Interviewer: The target is a DUF1273 domain-containing protein from Clostridia: MVIAFLGHSDFIGWAEYESTMMHLLKAIIGEEAVDFYLGGYGNFDSFAYECCRKYKLNNKRCNLVFVTPYVTEEYQRTRLQYEKERYDCILYPEIEDKPLRFAITYRNRAMIDSADVVIAYIRKTYGGAYKTYRYAIGKNKTVINLADEEALQRFCI

The starting nanobody, numbered sequentially along its chain, is: DVQLVESGGGLVQPGGSLRLSCAASGRISSDNPMGWFRQAPGKEREFVVAILSGGRIMDAVSLEGRFTISRDNAKNTVYLQINSLRPEDTAVYYCASTRSGSNGGVVYPEFYDYWGQGTLVTVSS

This is the structural model for those sequences.
């Protein structure tokens, strides 16, 4: 099972949503092996990473995957080395021949295309997180928006 | 109707390098995900590296970048370059392939439909 995460970079609901996220992960994953696709920037992505790390402490069939936005030599020597300390696997997207200004868009699509479930936090109808959310909907992905209480009722949360 | 044959295993010294080959026969497209796994004596089969559909590469961070995958589409062959060999790299190395267009799960053996027989790599002084 692959779970991807997307949400607003200005997310501030850590204390409010941590328990919800942990229960949601247990409900979705059950006894299955899981890959967590991570590596966005901003507060929601940091929140998702920490929740997945805590989930992994009690679940052996769990893999933290960093989906790198860049493959340049400079990025690999610098920032990717930091991320390697925090993850089990690195996913290198096929963006070597793409303009660097689109690297985040192609990374986000790679995450969504592989995902079985997308856990989101979307309250705004603009910005990069919202655009990625619309891409996921257009691909008919299972998307669970933490900002939507009706969506959470399916998981008794 | 797909056969995978690994080759290039053998005895090497610590710090050495080795290149394994996986020749595919039958109906394997260059768009199919292919992966390398290894199994040391008494251990479970461990993910090493995969090349996904579209050419994306996923590697295991614990292997410290010492394992590099490449594909030669003209030869229908996948390679595993192993550098800075250590005694703990001693294992049977397997290549694997799937017909799945999904890339989710390439780190798990159950994702793959086809397996080679394996090639033994022994690292000893």
């Amino acid at each position: 099972m692959v779970i991807a995460f997307l949400g607003h970079s200005d997310f501030i609901g850590w204390a409010e949503y941590e328990s919800t996220m942990m229960h949601l992960l247990k409900a979705i994953i059950g006894e299955e092996a899981v890959d967590f696709y991570l590596g966005g920037y901003g507060n929601f992505d940091s929140f998702a990473y920490e929740c997945c790390r805590k989930y992994k402490l009690n679940n052996k069939r769990c893999n933290l995957v960093f989906v790198t936005p860049y493959v340049t030599e400079e990025y690999q020597r610098t920032r990717l080395q930091y991320e390697k300390e925090r993850y089990d696997c690195i996913l290198y997207p096929e963006i070597e021949d793409k303009p660097l200004r689109f690297a985040i868009t192609y990374r986000n699509r790679a995450m969504i295309d592989s995902a079985d479930v997308v856990i989101a936090y979307i309250r705004k109808t603009y910005g990069g997180a919202y655009k990625t959310y619309r891409y996921a909907i257009g691909k008919n992905k299972t998307v669970i928006n933490l900002a939507d209480e009706e969506a959470l009722q399916r998981f008794c949360i | 109707d797909v056969q995978l044959v690994e080759s290039g295993g053998g005895l090497v010294q610590p710090g050495g390098s080795l290149r394994l080959s996986c020749a595919a026969s039958g109906r394997i497209s260059s768009d199919n995900p292919m992966g390398w796994f290894r199994q040391a004596p008494g251990k479970e089969r461990e993910f090493v590296v995969a090349i996904l559909s579209g050419g994306r590469i996923m590697d295991a961070v614990s292997l410290e970048g010492r394992f590099t995958i490449s594909r030669d589409n003209a030869k229908n062959t996948v390679y595993l370059q192993i550098n800075s060999l250590r005694p703990e790299d001693t294992a049977v190395y397997y290549c694997a392939s799937t017909r799945s267009g999904s890339n989710g799960g390439v780190v798990y053996p159950e994702f793959y439909d086809y397996w080679g027989q394996g090639t033994l790599v022994t690292v000893s002084s």

Every structure and outcome here comes from computational prediction, not from an assay.

What happens with p.Asp59Leu, p.Tyr108Ile and p.Glu110Tyr together?

Designer: The binder's Asp59, in CDR2, hydrogen-bonds to target Ile90 and Tyr92. In CDR3, Tyr108 rests on target Ala33, and Glu110 forms a salt bridge with target Arg61. The variant ranks far worse than the starting design, which remains our reference. No reliable pose emerges, and the three effects can't be separated.

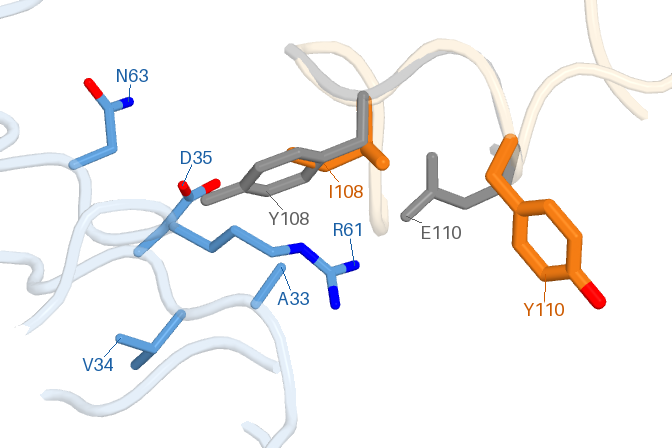
The swaps p.Tyr108Ile and p.Glu110Tyr are overlaid on the earlier pose near target Ala33 and Arg61, with old side chains gray, new ones orange and target residues blue. The close-ups each come from a single predicted structure, whose polar contacts are dashed; the discussion ignores those that don't recur across predictions.

Interviewer: What about p.Gly54Trp?

Designer: Gly54, in CDR2, only grazes target Glu94. This swap is expected to hurt badly, and the binder's placement becomes uncertain. Perhaps the loop can't accommodate such a large ring.

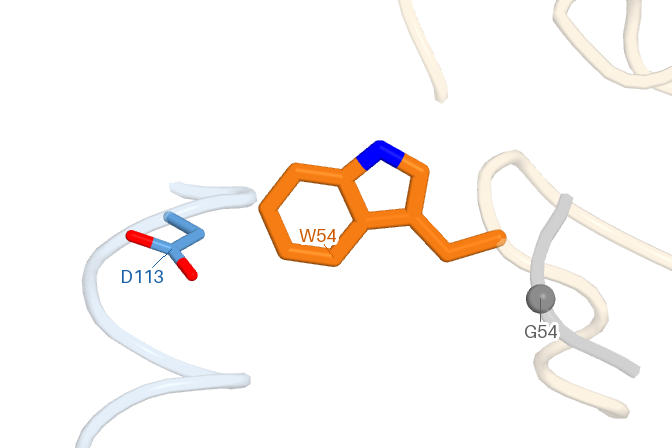
The swap p.Gly54Trp is shown with target Asp113.

Interviewer: And p.Glu110Arg, at the salt bridge to target Arg61?

Designer: That is expected to be a much weaker binder. There is no dependable pose to inspect, but reversing the charge probably turns attraction to the target's arginine into repulsion.

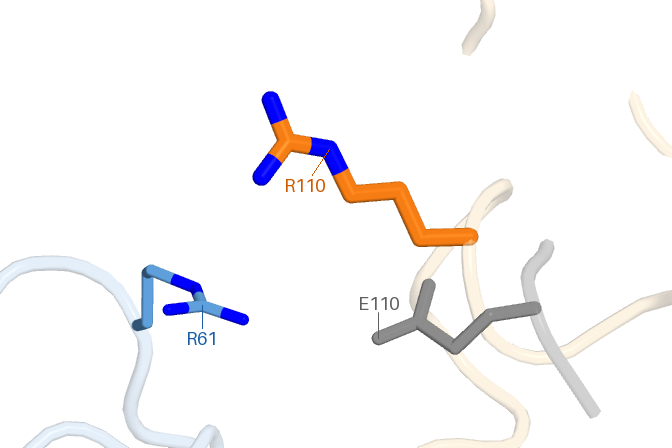
The swap p.Glu110Arg is shown with target Arg61.

Interviewer: How does p.Tyr108Ile do alone, replacing the ring that lies against target Ala33?

Designer: It ranks far worse, with no convincing arrangement of the complex. Isoleucine branches close to the backbone and has no polar group, and either feature might suit this spot poorly.

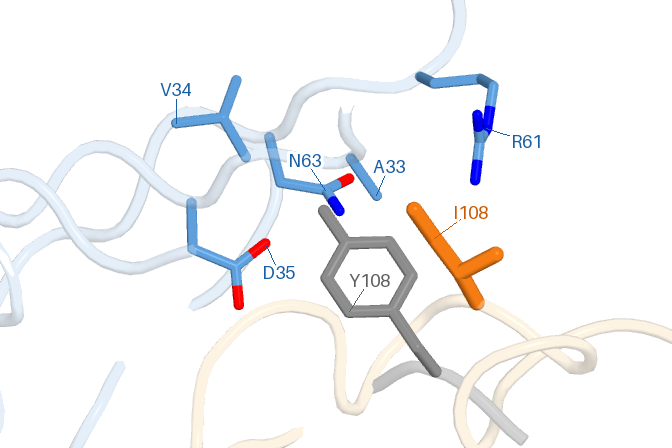
The swap p.Tyr108Ile appears with target Ala33, Arg61 and Asn63.

Interviewer: What comes of p.Ile57Thr, p.Thr98Ser and p.Glu110Asp?

Designer: In CDR2, Ile57 pairs its backbone with target Tyr92 and also leans on it. In CDR3, Thr98 has no lasting target contact, while Glu110 holds the salt bridge. The variant ranks far better and becomes the reference, carrying all three swaps forward. Thr57 keeps the backbone bond without the packing, Ser98 still makes no steady contact, and Asp110 keeps the bridge. The binder's Arg56 gains packing against target Leu91. The shorter acid may position CDR3 better, but no single swap can take the credit.

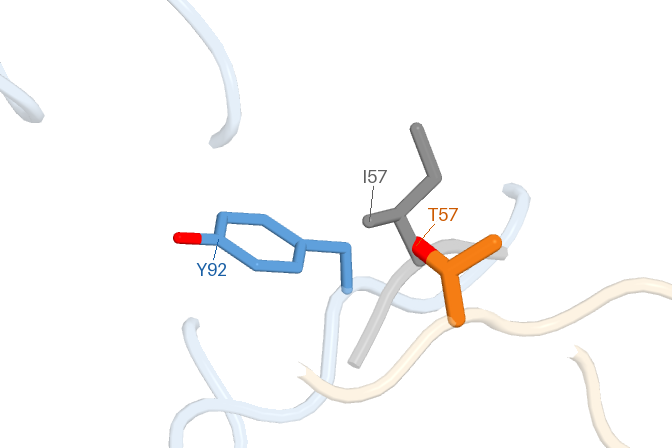
The swap p.Ile57Thr is shown with target Tyr92.

Interviewer: How about p.Gly54Lys, p.Asp59Val and p.Gly104Phe?

Designer: The binder's Gly54 brushes target Glu94, Asp59 bonds to target Ile90 and Tyr92, and Gly104, in CDR3, skims target Met1, Val2 and Asp35. The set is computed to be highly unfavorable. The pose moves, Val59 loses the hydrogen bonds, and neither Lys54 nor Phe104 finds a steady partner. Binder Arg56 and Met58 also lose packing, which suggests that CDR2 is partly unseated.

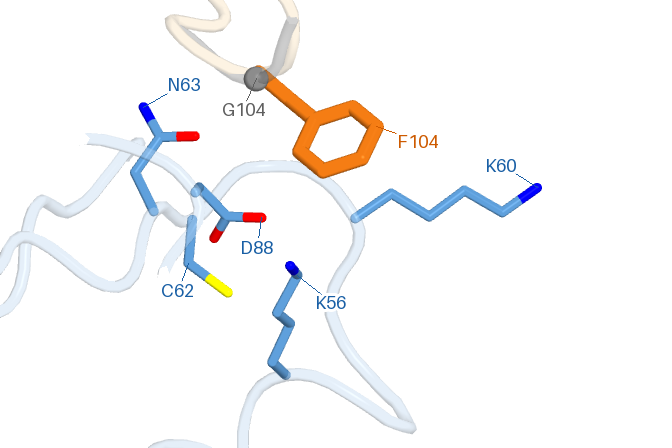
The swap p.Gly104Phe appears near target Lys60, Cys62 and Asn63, with the old binder overlaid on the new pose.

Interviewer: What does p.Arg56Asn do?

Designer: Arg56, in CDR2, lies against target Leu91 and Pro93 and hydrogen-bonds to target Ser114. The variant is expected to be a stronger binder and is the new reference. Asn56 keeps the packing and bonds instead to the backbone of target Glu94. A short polar side chain may make its bond with less loss of freedom than a long, flexible arginine.

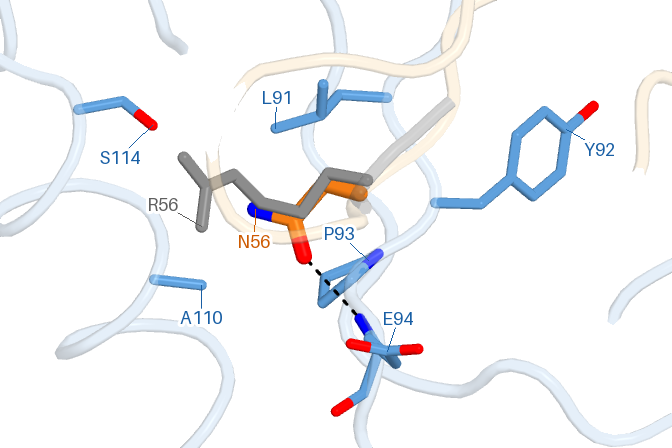
The swap p.Arg56Asn is shown with target Leu91, Pro93, Glu94 and Ser114.

Interviewer: And p.Asn56Asp, p.Thr57Val and p.Gly105Ser?

Designer: Binder Asn56 and Thr57 bond to the target backbone at Glu94 and Tyr92, while the backbone of Gly105, in CDR3, bonds to target Asp35. The variant ranks about the same, so the reference stays. Each new residue keeps a hydrogen bond to the same partner, probably because the changes in size are small.

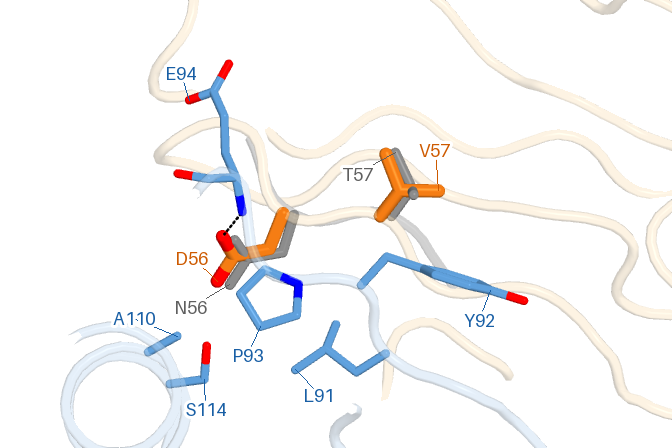
The swaps p.Asn56Asp and p.Thr57Val appear with target Leu91, Tyr92, Pro93 and Glu94.

Interviewer: What about p.Gly54Pro, where glycine lightly touches target Glu94?

Designer: It is computed to be roughly neutral and isn't kept. Pro54 has no consistent target contact, so that light touch seems dispensable, and the loop apparently accepts a compact, rigid residue.

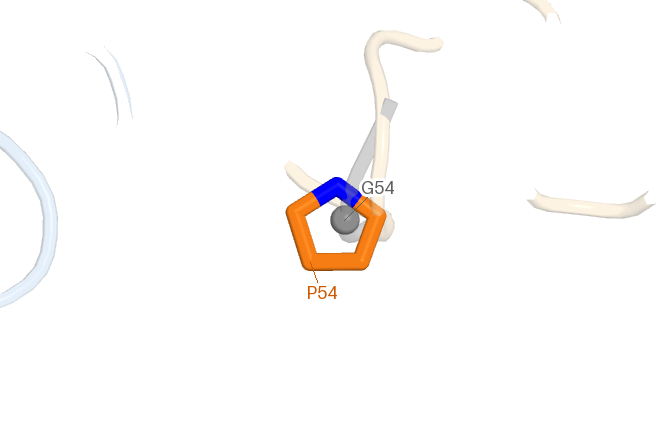
The swap p.Gly54Pro is shown with no target residue near enough to draw.

Interviewer: How do p.Leu52Tyr, p.Met58Ile and p.Gly104Leu fare?

Designer: In CDR2, Leu52 touches target Leu91, and Met58 covers target Val65, Cys89 and Leu91. The binder's Gly104 skims the target's N-terminus and Asp35. Together the swaps are expected to hurt greatly. Yet Tyr52 adds a hydrogen bond to target Tyr37, Ile58 covers the same patch, and Leu104 reaches target Val2 and Asp116. The binder's Gly105 loses its bond to target Asp35, which may matter, but the contacts don't readily explain so large a drop.

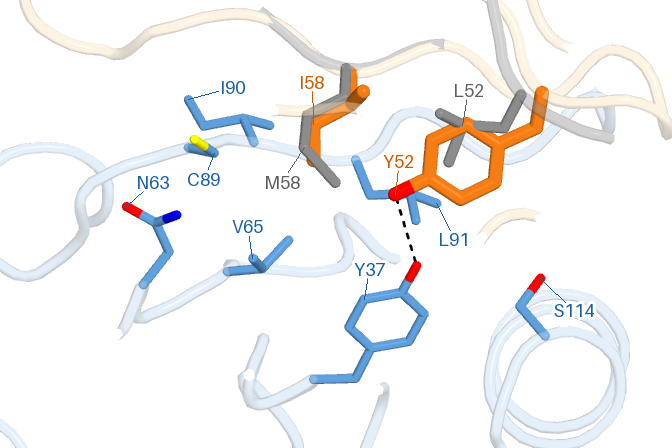
The swaps p.Met58Ile and p.Leu52Tyr appear with target Tyr37, Val65, Cys89 and Leu91.

Interviewer: What about p.Gly55Glu, p.Ser102Leu and p.Gly104Pro?

Designer: All three old residues make glancing contacts: Gly55, in CDR2, with target Glu94, Ser102, in CDR3, with target Asp116, and Gly104 as before. The variant ranks worse. Glu55 still just brushes its neighbor, Leu102 has no steady partner, and Pro104 settles against target Met1 and Val2. The bond from binder Gly105 to target Asp35 disappears again, possibly because the loop changes shape.

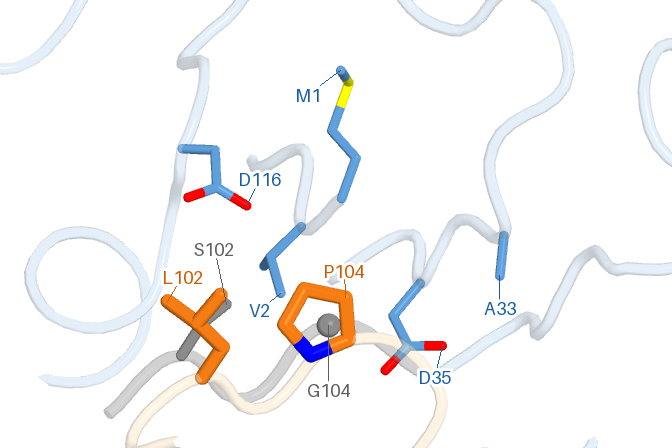
The swaps p.Gly104Pro and p.Ser102Leu appear with target Met1, Val2, Asp35 and Asp116.

Interviewer: And p.Asn56Ala, p.Asp59Tyr and p.Gly104His?

Designer: The side chains of binder Asn56 and Asp59 bond to target Glu94 and Tyr92, respectively, while Gly104 makes its faint contacts. This is expected to be a weaker binder. Ala56 and Tyr59 retain packing but lose those bonds. His104 bonds to target Asp116, while binder Gly105 lets go of target Asp35. The polar contacts lost may outweigh those gained.

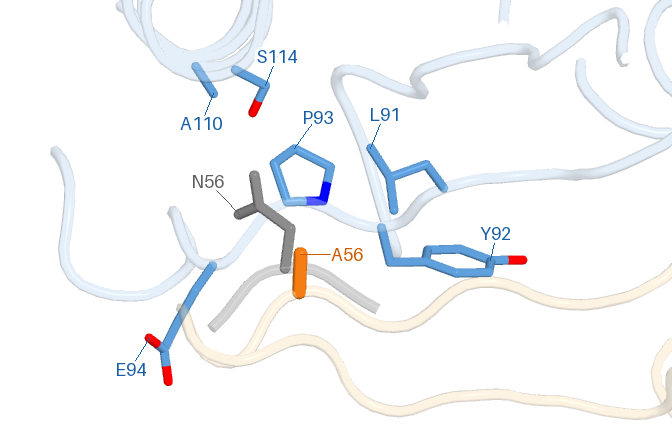
The swap p.Asn56Ala is shown with target Leu91, Pro93 and Glu94.

Interviewer: What happens with p.Ser102His, where serine just reaches target Asp116?

Designer: The ranking is essentially unchanged, and the reference stands. His102 touches that aspartate just as lightly. Binder Asn103 gains a hydrogen bond to target Ser114, apparently with little net benefit.

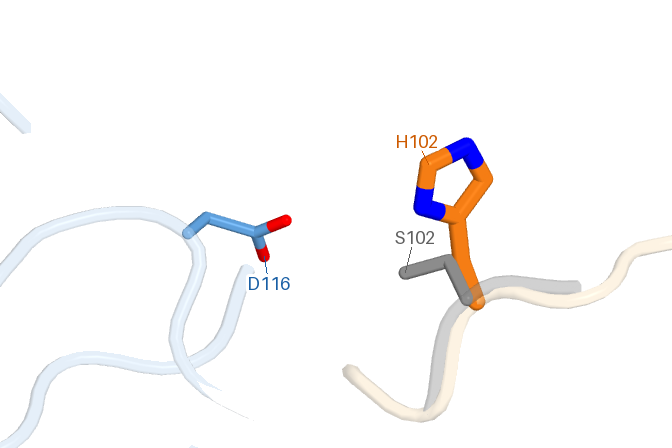
The swap p.Ser102His is shown with target Asp116.

Interviewer: And p.Tyr108Gln?

Designer: In the reference, Tyr108 rests on target Ala33 and Arg61 and bonds to the backbone of target Cys62. The variant ranks about level and isn't adopted. Gln108 keeps only the contact with Ala33, so the ring seems unnecessary. Isoleucine's earlier trouble may reflect its branching or lack of polarity, though that swap is made in a different background.

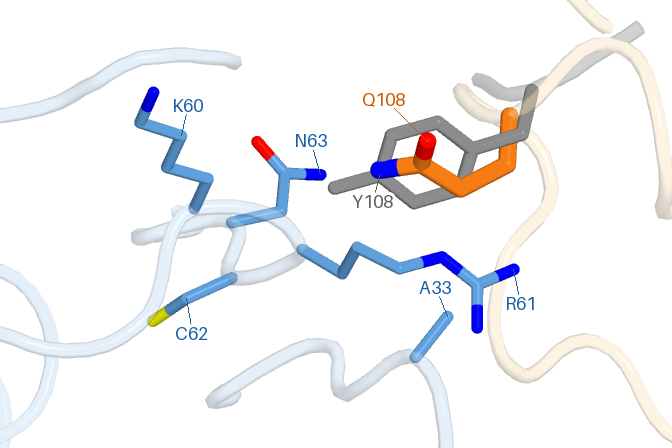
The swap p.Tyr108Gln appears with target Ala33, Arg61 and Cys62.

Interviewer: How about p.Asp59Ile, p.Gly105Lys and p.Asp110Trp?

Designer: Binder Asp59 bonds to target Ile90 and Tyr92, Gly105 to target Asp35, and Asp110 pairs with target Arg61. The combination is computed to be strongly unfavorable. Ile59 keeps the backbone bond but not the bond to Tyr92, Lys105 only grazes the target, and Trp110 trades the salt bridge for packing on target Ala33. Framework Glu64 gains a salt bridge to target Lys84, which seemingly can't offset those losses.

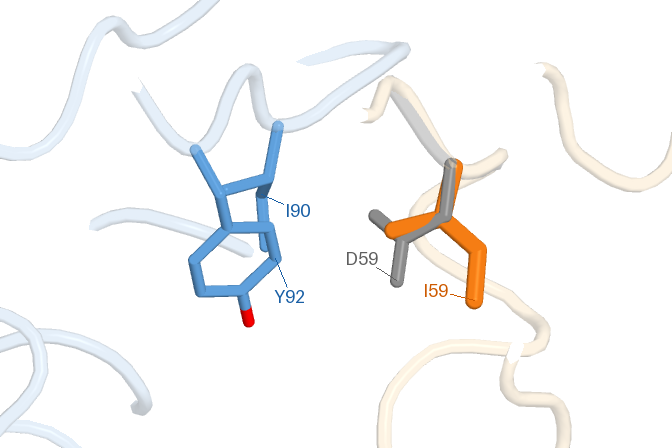
The swap p.Asp59Ile is shown with target Ile90 and Tyr92.

Interviewer: What do p.Leu52Lys, p.Gly55Lys and p.Asp59Gly do?

Designer: Binder Leu52 sits against target Leu91, Gly55 brushes target Glu94, and Asp59 holds target Ile90 and Tyr92. The variant ranks worse. Lys52 bonds to target Tyr37 and Lys55 lies against target Glu94, but Gly59 keeps only its backbone bond. Binder positions 52 and 56 both stop packing against target Leu91, so a looser CDR2 fit is a plausible cause.

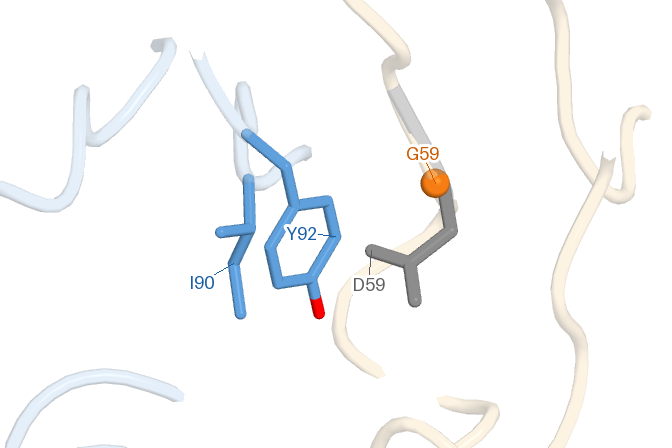
The swap p.Asp59Gly is shown with target Ile90 and Tyr92.

Interviewer: What about p.Gly105Arg, where the glycine backbone bonds to target Asp35?

Designer: It is expected to hurt. Rather than pairing with that aspartate, Arg105 lies on target Ala33, close to the positive charge of target Arg61. The lost backbone bond and charge repulsion probably both contribute.

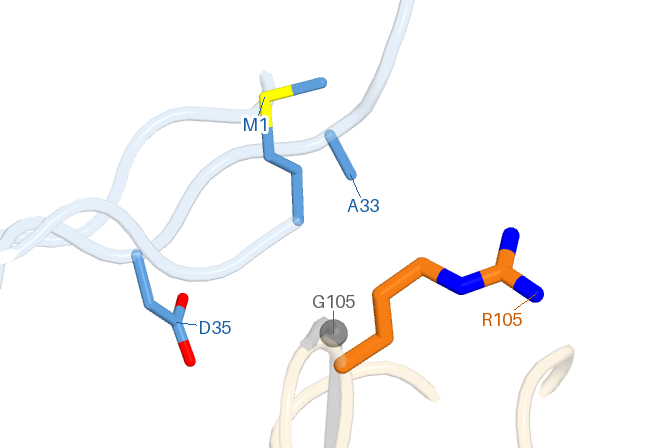
The swap p.Gly105Arg appears with target Met1, Ala33 and Asp35.

Interviewer: And p.Asp110Phe, at the acid paired with target Arg61?

Designer: That ranks far worse, and the binder can't be placed with confidence. Phenylalanine is bulky and can't form a salt bridge, which supports the inference that this site needs a negative charge.

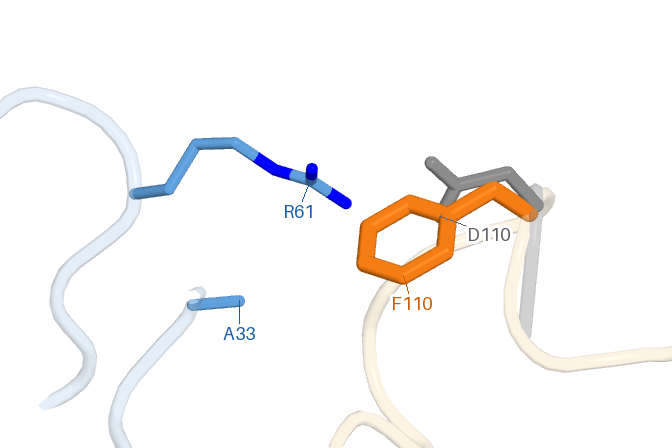
The swap p.Asp110Phe is overlaid on the earlier pose near target Ala33 and Arg61.

Interviewer: Which design is best overall?

Designer: The one carrying p.Arg56Asn, p.Ile57Thr, p.Thr98Ser and p.Glu110Asp, which is expected to be a much stronger binder than the start. Its sequence is: DVQLVESGGGLVQPGGSLRLSCAASGRISSDNPMGWFRQAPGKEREFVVAILSGGNTMDAVSLEGRFTISRDNAKNTVYLQINSLRPEDTAVYYCASSRSGSNGGVVYPDFYDYWGQGTLVTVSS

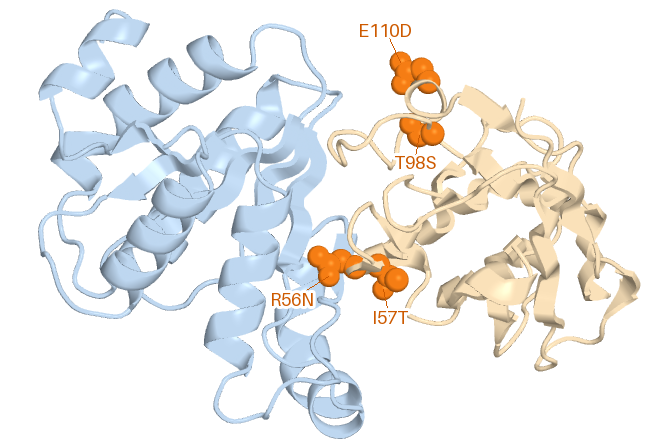
The whole final complex shows the target in pale blue and the binder in pale orange, with side chains that differ from the start as orange spheres.

Interviewer: So what does this target want from a binder?

Designer: The predictions favor backbone pairing of binder positions 57, 59 and 61 with target Tyr92, Ile90 and Asp88. Alongside, the binder's hydrophobic Phe47, Leu52, Met58 and Val61 cover the patch around target Cys89 and Leu91. A short polar residue suits binder position 56, and threonine or valine suits 57. Binder Asp59 seems worth keeping for its bond to target Tyr92: every variant replacing it ranks lower, though none changes it alone.

In CDR3, they favor an acid at 110 facing target Arg61, a small residue at 105 that bonds to target Asp35, and tyrosine or glutamine at 108. They disfavor tryptophan at 54, arginine at 105, isoleucine at 108, and positive or aromatic residues at 110. Glycine is the safer choice at 104, although that evidence comes only from combined swaps. Extra contacts from larger side chains don't appear to make up for losing these hydrogen bonds or the salt bridge.